# Editing a helical minibinder against a Maf-like protein

The site on this Maf-like protein mixes acidic side chains with arginines, tyrosines and stretches of loop. The chemical problem is to match neighboring charges of opposite sign while covering the nonpolar surface between them. The binder is a 77-residue helical minibinder. All structures and outcomes here are computed predictions, and no binding has been measured.

Target sequence: MKIFVCTSRYLYHTAEPIIEELERCGHEITVPNNYDDAGRENRIKAEQANDYPAWKAEMFRKQSAKVAANDAILVLNFEKEGKPNYIGGATFLEIFKAWELGKKIYFYNPIPDGILRDELLGMNPVILNGNLKAVG

Starting binder sequence: SLEEKARARRMKLAVGRIEMLLEESLAKGVSPEEIREKFEKLADKVVKEAFKDPDATDEMAEKFRKLLYEIYDQYMQ

Structure prediction before any mutation:
């Protein structure tokens, strides 16, 4: 199936072996914006601060197009900064877009505790618990 | 090929990780000696990860390691 993989830019290196496994299973994978340049956002914020809001808006348009172009999203909600099953703001927007468009929503790990939990329960993801064979 | 595509993707990720390490370390004022130590450890790790497939050669890995050291030199000027 066609899958958009969603994760934090700080976790792209942990996503790569999962993407490789999904490709071996015959899935077609779309990667996050700036997957090959994880530092780009920080550089724009630091060096081109006046351009950052417009750049961020363009990233929203690109991620929405990626959700629309795929059959499903896979959220790789690994631990970040001591927070288990981490889902950040950009990823949350991707999940909502997938729900709005009727796309399949997979989480690698369980729904995180915290302020987004009620909303994520309503979006009703399929929890893989690491079982990539359950995709599709 | 899937293996060649994956290797190319791993190499690009390695460059991004190296650049992010250097940029964040410089912004935080980490000493040049500590930056060098962190860089060398990460470079060793990401070169091994990028060239793990059976068709990868030592020559390819060494050429890429040299590229990472050139990037390091550019940031540390």
């Amino acid at each position: 199936m066609k899958i958009f993989v969603c994760t934090s830019r700080y976790l792209y290196h942990t996503a790569e072996p999962i993407i490789e496994e999904l490709e071996r299973c015959g899935h077609e994978i779309t990667v996050p914006n700036n997957y090959d340049d994880a530092g780009r956002e920080n550089r724009i914020k630091a060096e081109q601060a006046n351009d950052y809001p417009a750049w961020k808006a363009e990233m929203f348009r690109k991620q929405s197009a990626k959700v629309a172009a795929n059959d499903a999203i896979l959220v790789l909600n690994f631990e970040k900064e001591g927070k288990p099953n981490y889902i950040g703001g950009a990823t949350f927007l991707e999940i909502f877009k997938a729900w709005e468009l009727g796309k399949k929503i997979y989480f690698y790990n369980p729904i995180p505790d915290g302020i987004l939990r009620d909303e994520l329960l309503g979006m009703n993801p399929v929890i893989l618990n690491g079982n990539l064979k359950a995709v599709g | 090929s899937l293996e060649e595509k994956a290797r190319a993707r791993r190499m690009k990720l390695a460059v991004g990780r190296i650049e992010m390490l250097l940029e964040e370390s410089l912004a935080k004022g980490v000493s040049p000696e500590e930056i060098r130590e962190k860089f060398e450890k990460l470079a060793d790790k990401v070169v091994k990860e990028a060239f793990k497939d059976p068709d990868a050669t030592d020559e390819m890995a060494e050429k890429f390691r040299k590229l990472l050291y050139e990037i390091y030199d550019q940031y540390m000027q």

The starting design, the first baseline, meets the target mainly through helix 1. Binder K5, R9 and R10 form salt bridges with an acidic strip made of target E16, E20 and E23. Further along, binder L13 lies against target E16 and Y35, and binder M20 against target Y10, A38 and G39. All edits are to the binder.

## L13P + M20I

L13P + M20I is predicted to diminish binding sharply. The variant has no reliable placement on the target, so its new contacts are unknown. Proline probably disrupts helix 1, and branched isoleucine may fit the target less well than flexible methionine, but the two effects cannot be separated. The baseline stays.

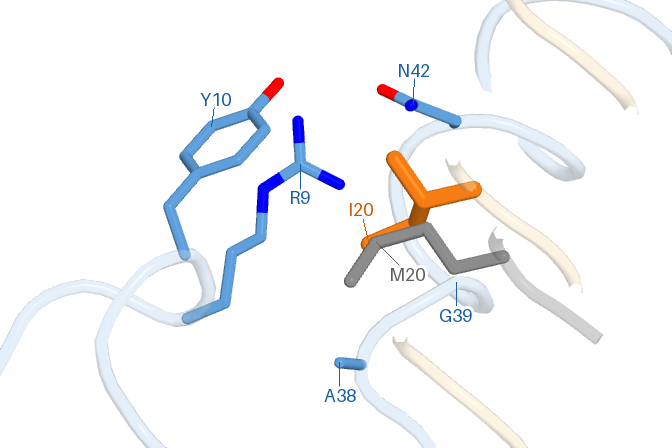
M20I is shown with target R9, Y10, A38, G39 and N42, with the old side chain gray, the new one orange and target residues blue. In every panel, a dashed line is a polar contact in that particular model; the description keeps to bonds found in a majority of the models.

## R17Y + K52E

With R17Y + K52E, predicted binding is reduced. In the baseline, binder R17 touches target H13, and binder K52 on helix 2 pairs with target E20. The variant's docking is uncertain, though replacing two positive charges and adding an acid plausibly suits this acidic surface poorly. Neither edit is kept.

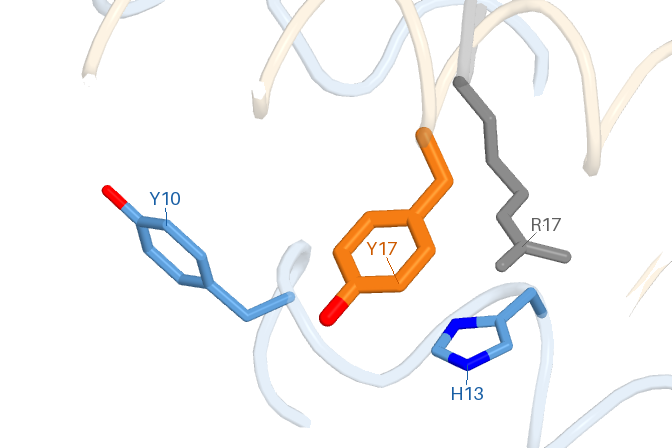
R17Y is shown with target Y10 and H13.

## K5H + A6N + M20Y

Predicted binding is reduced for K5H + A6N + M20Y. These helix 1 edits replace the lysine paired with target E23, the alanine against target E20 and the methionine beside target Y10. No trustworthy pose emerges to show which matters, and the baseline stands.

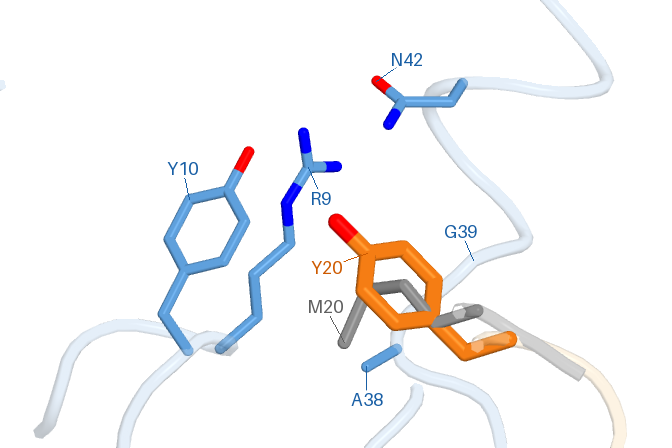
M20Y appears alongside target R9, Y10, A38, G39 and N42.

## E19R

E19R is predicted to boost binding greatly. The original helix 1 glutamate sits close to another acid, target D37, and arginine turns that pairing into a salt bridge. It also approaches the positive target R43, apparently a smaller cost. This variant becomes the baseline.

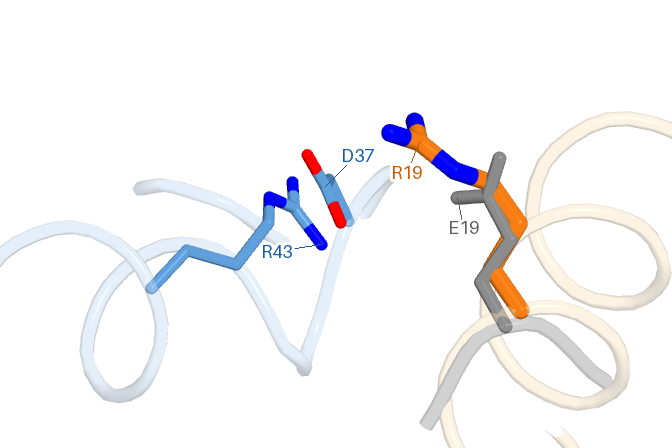
E19R is shown with target D37 and R43.

## L13Q

L13Q reduces predicted binding. Leucine rests on target E16 and Y35, whereas glutamine keeps only Y35, adding a hydrogen bond to its backbone. That bond seemingly fails to repay the lost nonpolar contact and the cost of taking an amide out of water. Leucine stays.

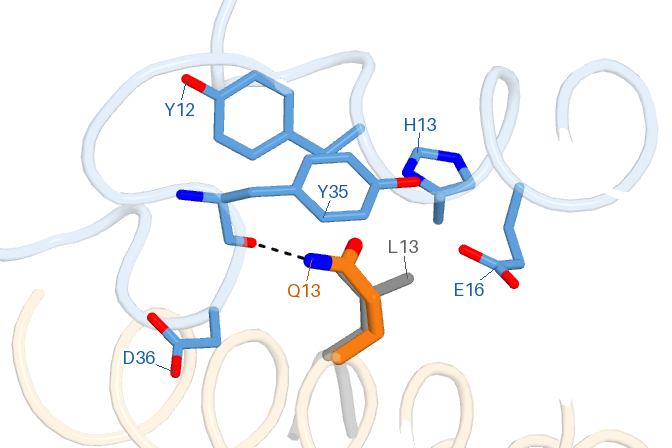
L13Q is drawn with target Y12, H13, E16, Y35 and D36.

## R10K + G16S + R19K

Together, R10K + G16S + R19K are predicted to diminish binding. On helix 1, binder K10 preserves the salt bridge to target E20. Where glycine only grazes target D36, serine rests against it and hydrogen-bonds to the backbone of target A38. Binder K19, however, loses the bridge to target D37.

Elsewhere, binder K5 gains a bridge to target E23 and binder K52 loses one to target E20. The lost pairings may outweigh the gains, but no edit is isolated. All three are dropped.

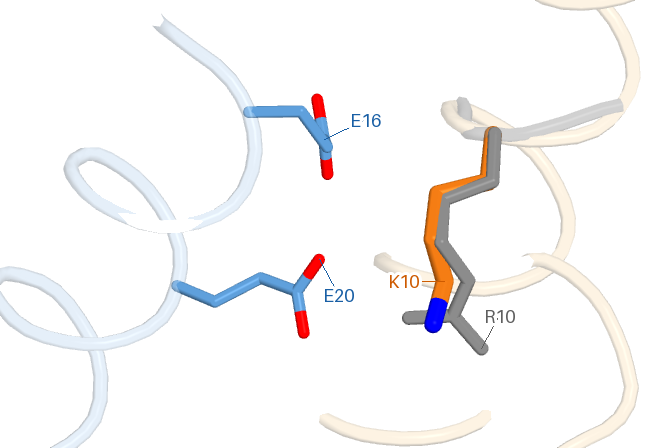
R10K is shown with target E16 and E20.

## A8G + M20E

For A8G + M20E, predicted binding is reduced. Binder position 8 makes no lasting contact either way. At position 20, glutamate only brushes target Y10 and gives up methionine's contacts with target A38 and G39. Lost packing is a likely cause, although glycine may also loosen helix 1. The baseline holds.

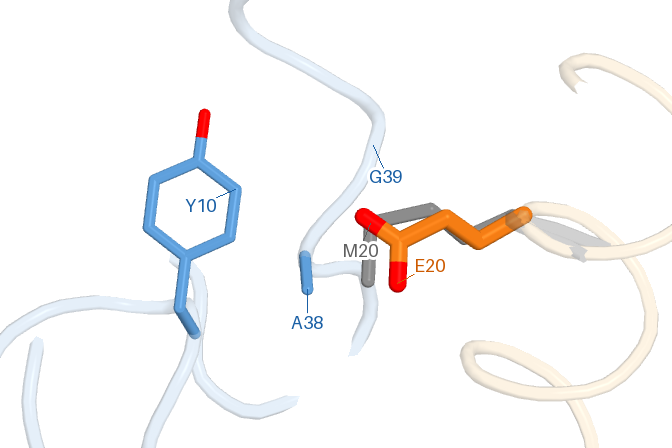
M20E appears with target Y10, A38 and G39.

## A6F + R19E + Q74E

With A6F + R19E + Q74E, predicted binding is improved. Alanine at position 6 reaches only target E20, while phenylalanine spreads across target E20, E23 and R24, presumably along their hydrocarbon stems. R19E restores the like-charge pairing with target D37, and binder position 74 on helix 3 remains off the interface.

Other contacts shift too. Binder K5 bridges to target E23 and binder E24 engages target Y10 and N42, while binder L2 leaves target E23 and binder K52 leaves target E20. The ring is a plausible source of the gain, but it is not tested alone. All three edits enter the baseline.

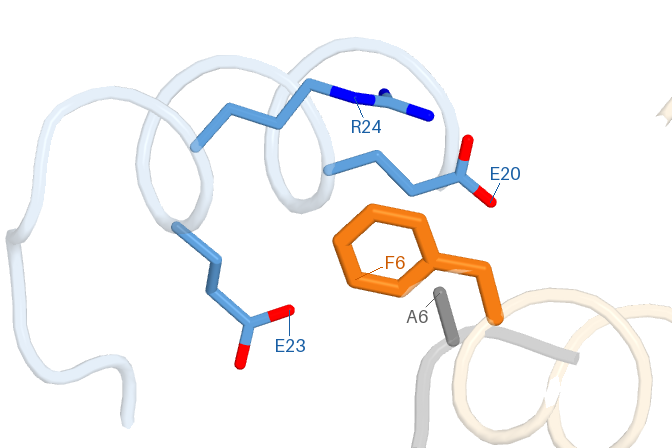
A6F is shown with target E20, E23 and R24.

## F6H

F6H leaves predicted binding essentially unchanged. Histidine still covers target E20 and E23, trading the contact with target R24 for a hydrogen bond to target E23, which binder L2 also touches again. The exchange appears even, and the baseline keeps phenylalanine.

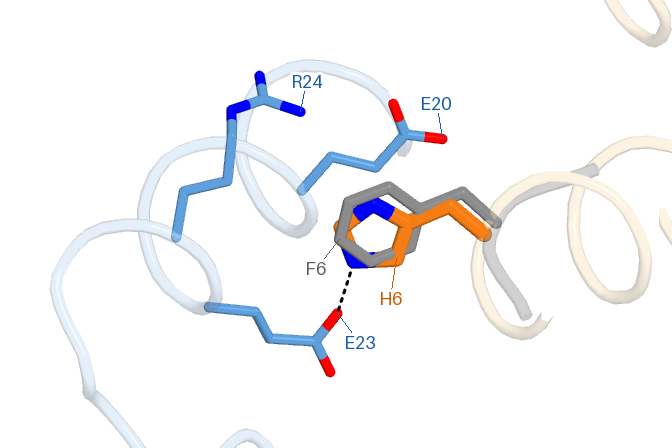
F6H is drawn with target E20, E23 and R24.

## L2N + R10A

Predicted binding falls steeply with L2N + R10A. In the baseline, binder L2 touches target R24, and binder R10 lies along target E16 while bridging to target E20. The variant cannot be placed with confidence. Alanine can do neither of arginine's jobs, which may explain the loss, though L2N could contribute. Both are discarded.

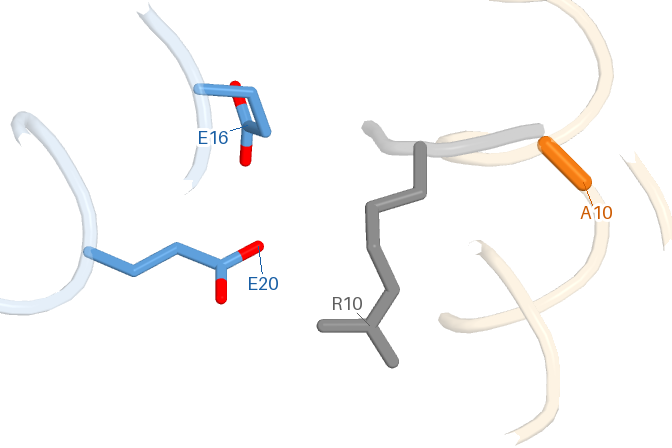
R10A is shown with target E16 and E20, with the variant laid onto the earlier design's pose.

## E3W + F6T + E24I

E3W + F6T + E24I is predicted to diminish binding severely. Helix 1 gives up the glutamate paired with target R24, the ring at position 6 and the glutamate that hydrogen-bonds to target Y10 and N42. With no dependable pose and three edits at once, the cause stays unresolved. The baseline is retained.

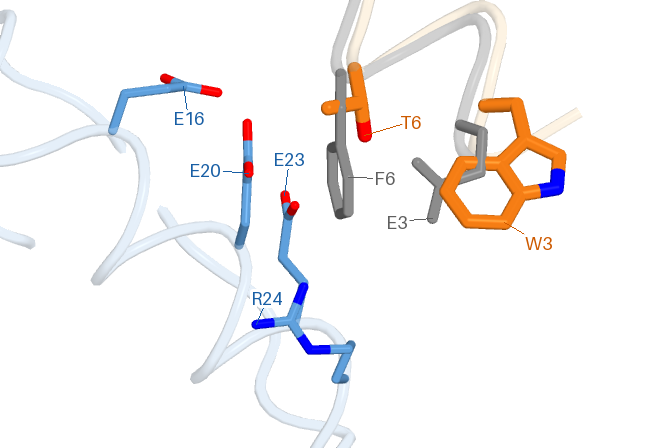
F6T and E3W appear with target E16, E20, E23 and R24.

## D55G

After D55G, predicted binding is about the same. This binder loop position has no persistent target contact as either residue, which fits the neutral result. The edit is not carried forward.

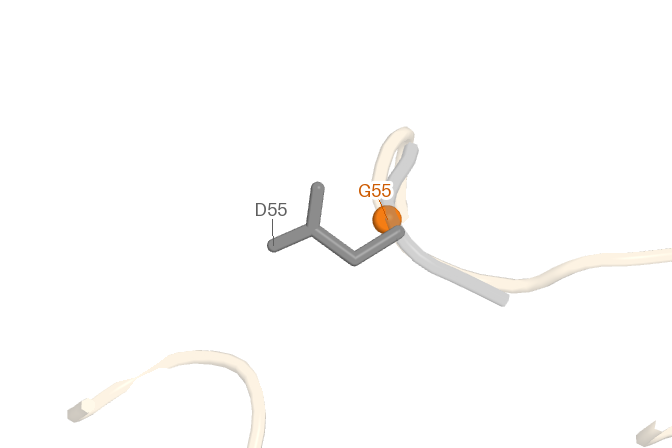
D55G is shown with no target residue close enough to draw.

## L13Y

L13Y greatly reduces predicted binding. In this baseline, leucine nestles among target Y12, E16 and Y35, whereas tyrosine touches only target H13. Taken with L13Q, this suggests a spot that prefers a medium-sized aliphatic side chain to a polar or bulky one. Leucine is retained.

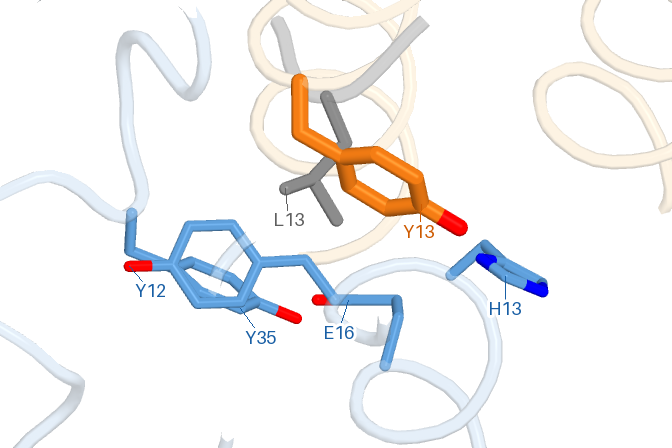
L13Y is shown with target Y12, H13, E16 and Y35.

## L2W + E24W

The pair L2W + E24W is predicted to diminish binding. Binder position 2 shifts from target R24 to target E23, and binder W24 makes no stable contact. Losing glutamate's hydrogen bonds to target Y10 and N42 is a plausible cost, though either edit could be responsible. Neither is adopted.

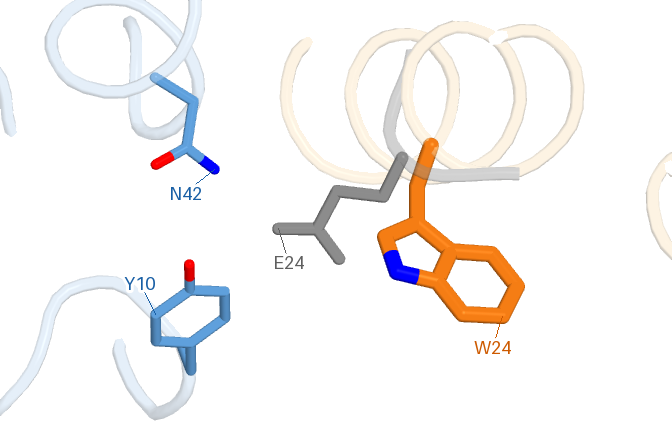
E24W is drawn with target Y10 and N42.

## F6R

With F6R, predicted binding is strongly reduced. Arginine keeps contact with target E20 and bridges to target E23, but puts positive charge beside target R24, where the ring rests in the baseline. Binder K5 loses its bridge to target E23, and binder E23 stops packing against target R43. The new bridge thus seems to displace an existing one while adding repulsion. The baseline stays.

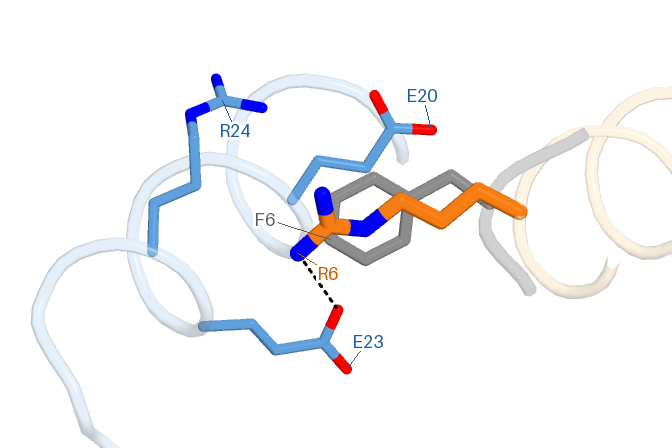
F6R appears with target E20, E23 and R24.

## F6H + E19R

F6H + E19R is predicted to boost binding. Histidine rests on target E20 and hydrogen-bonds to target E23, giving up target R24. Binder R19 has no steady partner, but the acid beside target D37 is gone. Binder R10 adds packing against target E20, and binder K12 leaves target D36. Since F6H alone is neutral, the gain probably comes from E19R, perhaps through relief of repulsion. Both edits are kept.

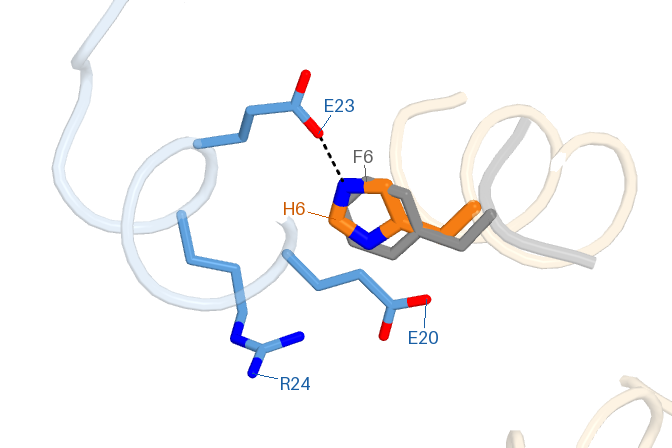
F6H is shown with target E20, E23 and R24.

## A6H + E19R + Q74E

The last variant is the best overall, differing from the start by A6H + E19R + Q74E. Its predicted binding is greatly improved over the starting design, and its interface is modelled with confidence.

Final binder sequence: SLEEKHRARRMKLAVGRIRMLLEESLAKGVSPEEIREKFEKLADKVVKEAFKDPDATDEMAEKFRKLLYEIYDEYMQ

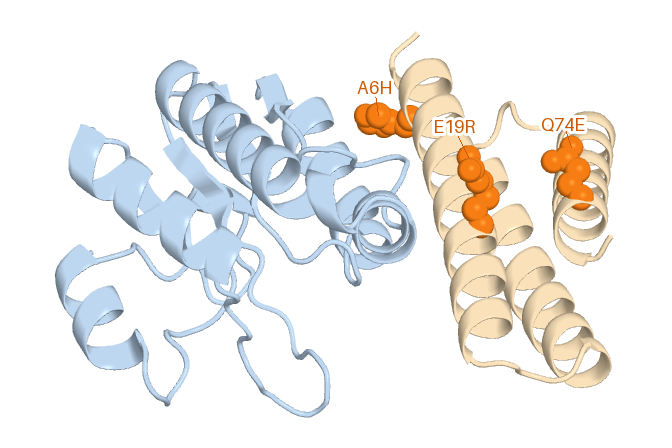
The final complex shows the target in pale blue and the binder in pale orange, with side chains that differ from the start as orange spheres.

## What this target wants from a binder

The predictions favor one helix that presents positive side chains, binder K5, R9 and R10, to target E16, E20 and E23. Among them, binder position 6 suits a ring, either histidine or phenylalanine. In the middle, they favor leucine at binder position 13 against target Y35, and arginine over glutamate at binder position 19, even without a lasting salt bridge.

Further along, binder M20 covers target Y10, A38 and G39, binder E23 pairs with target R43, and binder E24 hydrogen-bonds to target Y10 and N42. Support for binder positions 2, 5, 10, 20 and 24 comes only from combined edits and modelled contacts, and positions 9 and 23 are never varied.

The predictions argue against arginine at binder position 6 beside target R24, against polar or bulky residues at position 13 and, less directly, against proline or glycine substitutions in helix 1. They favor preserving existing packing and charge pairs over adding a polar bond that displaces them.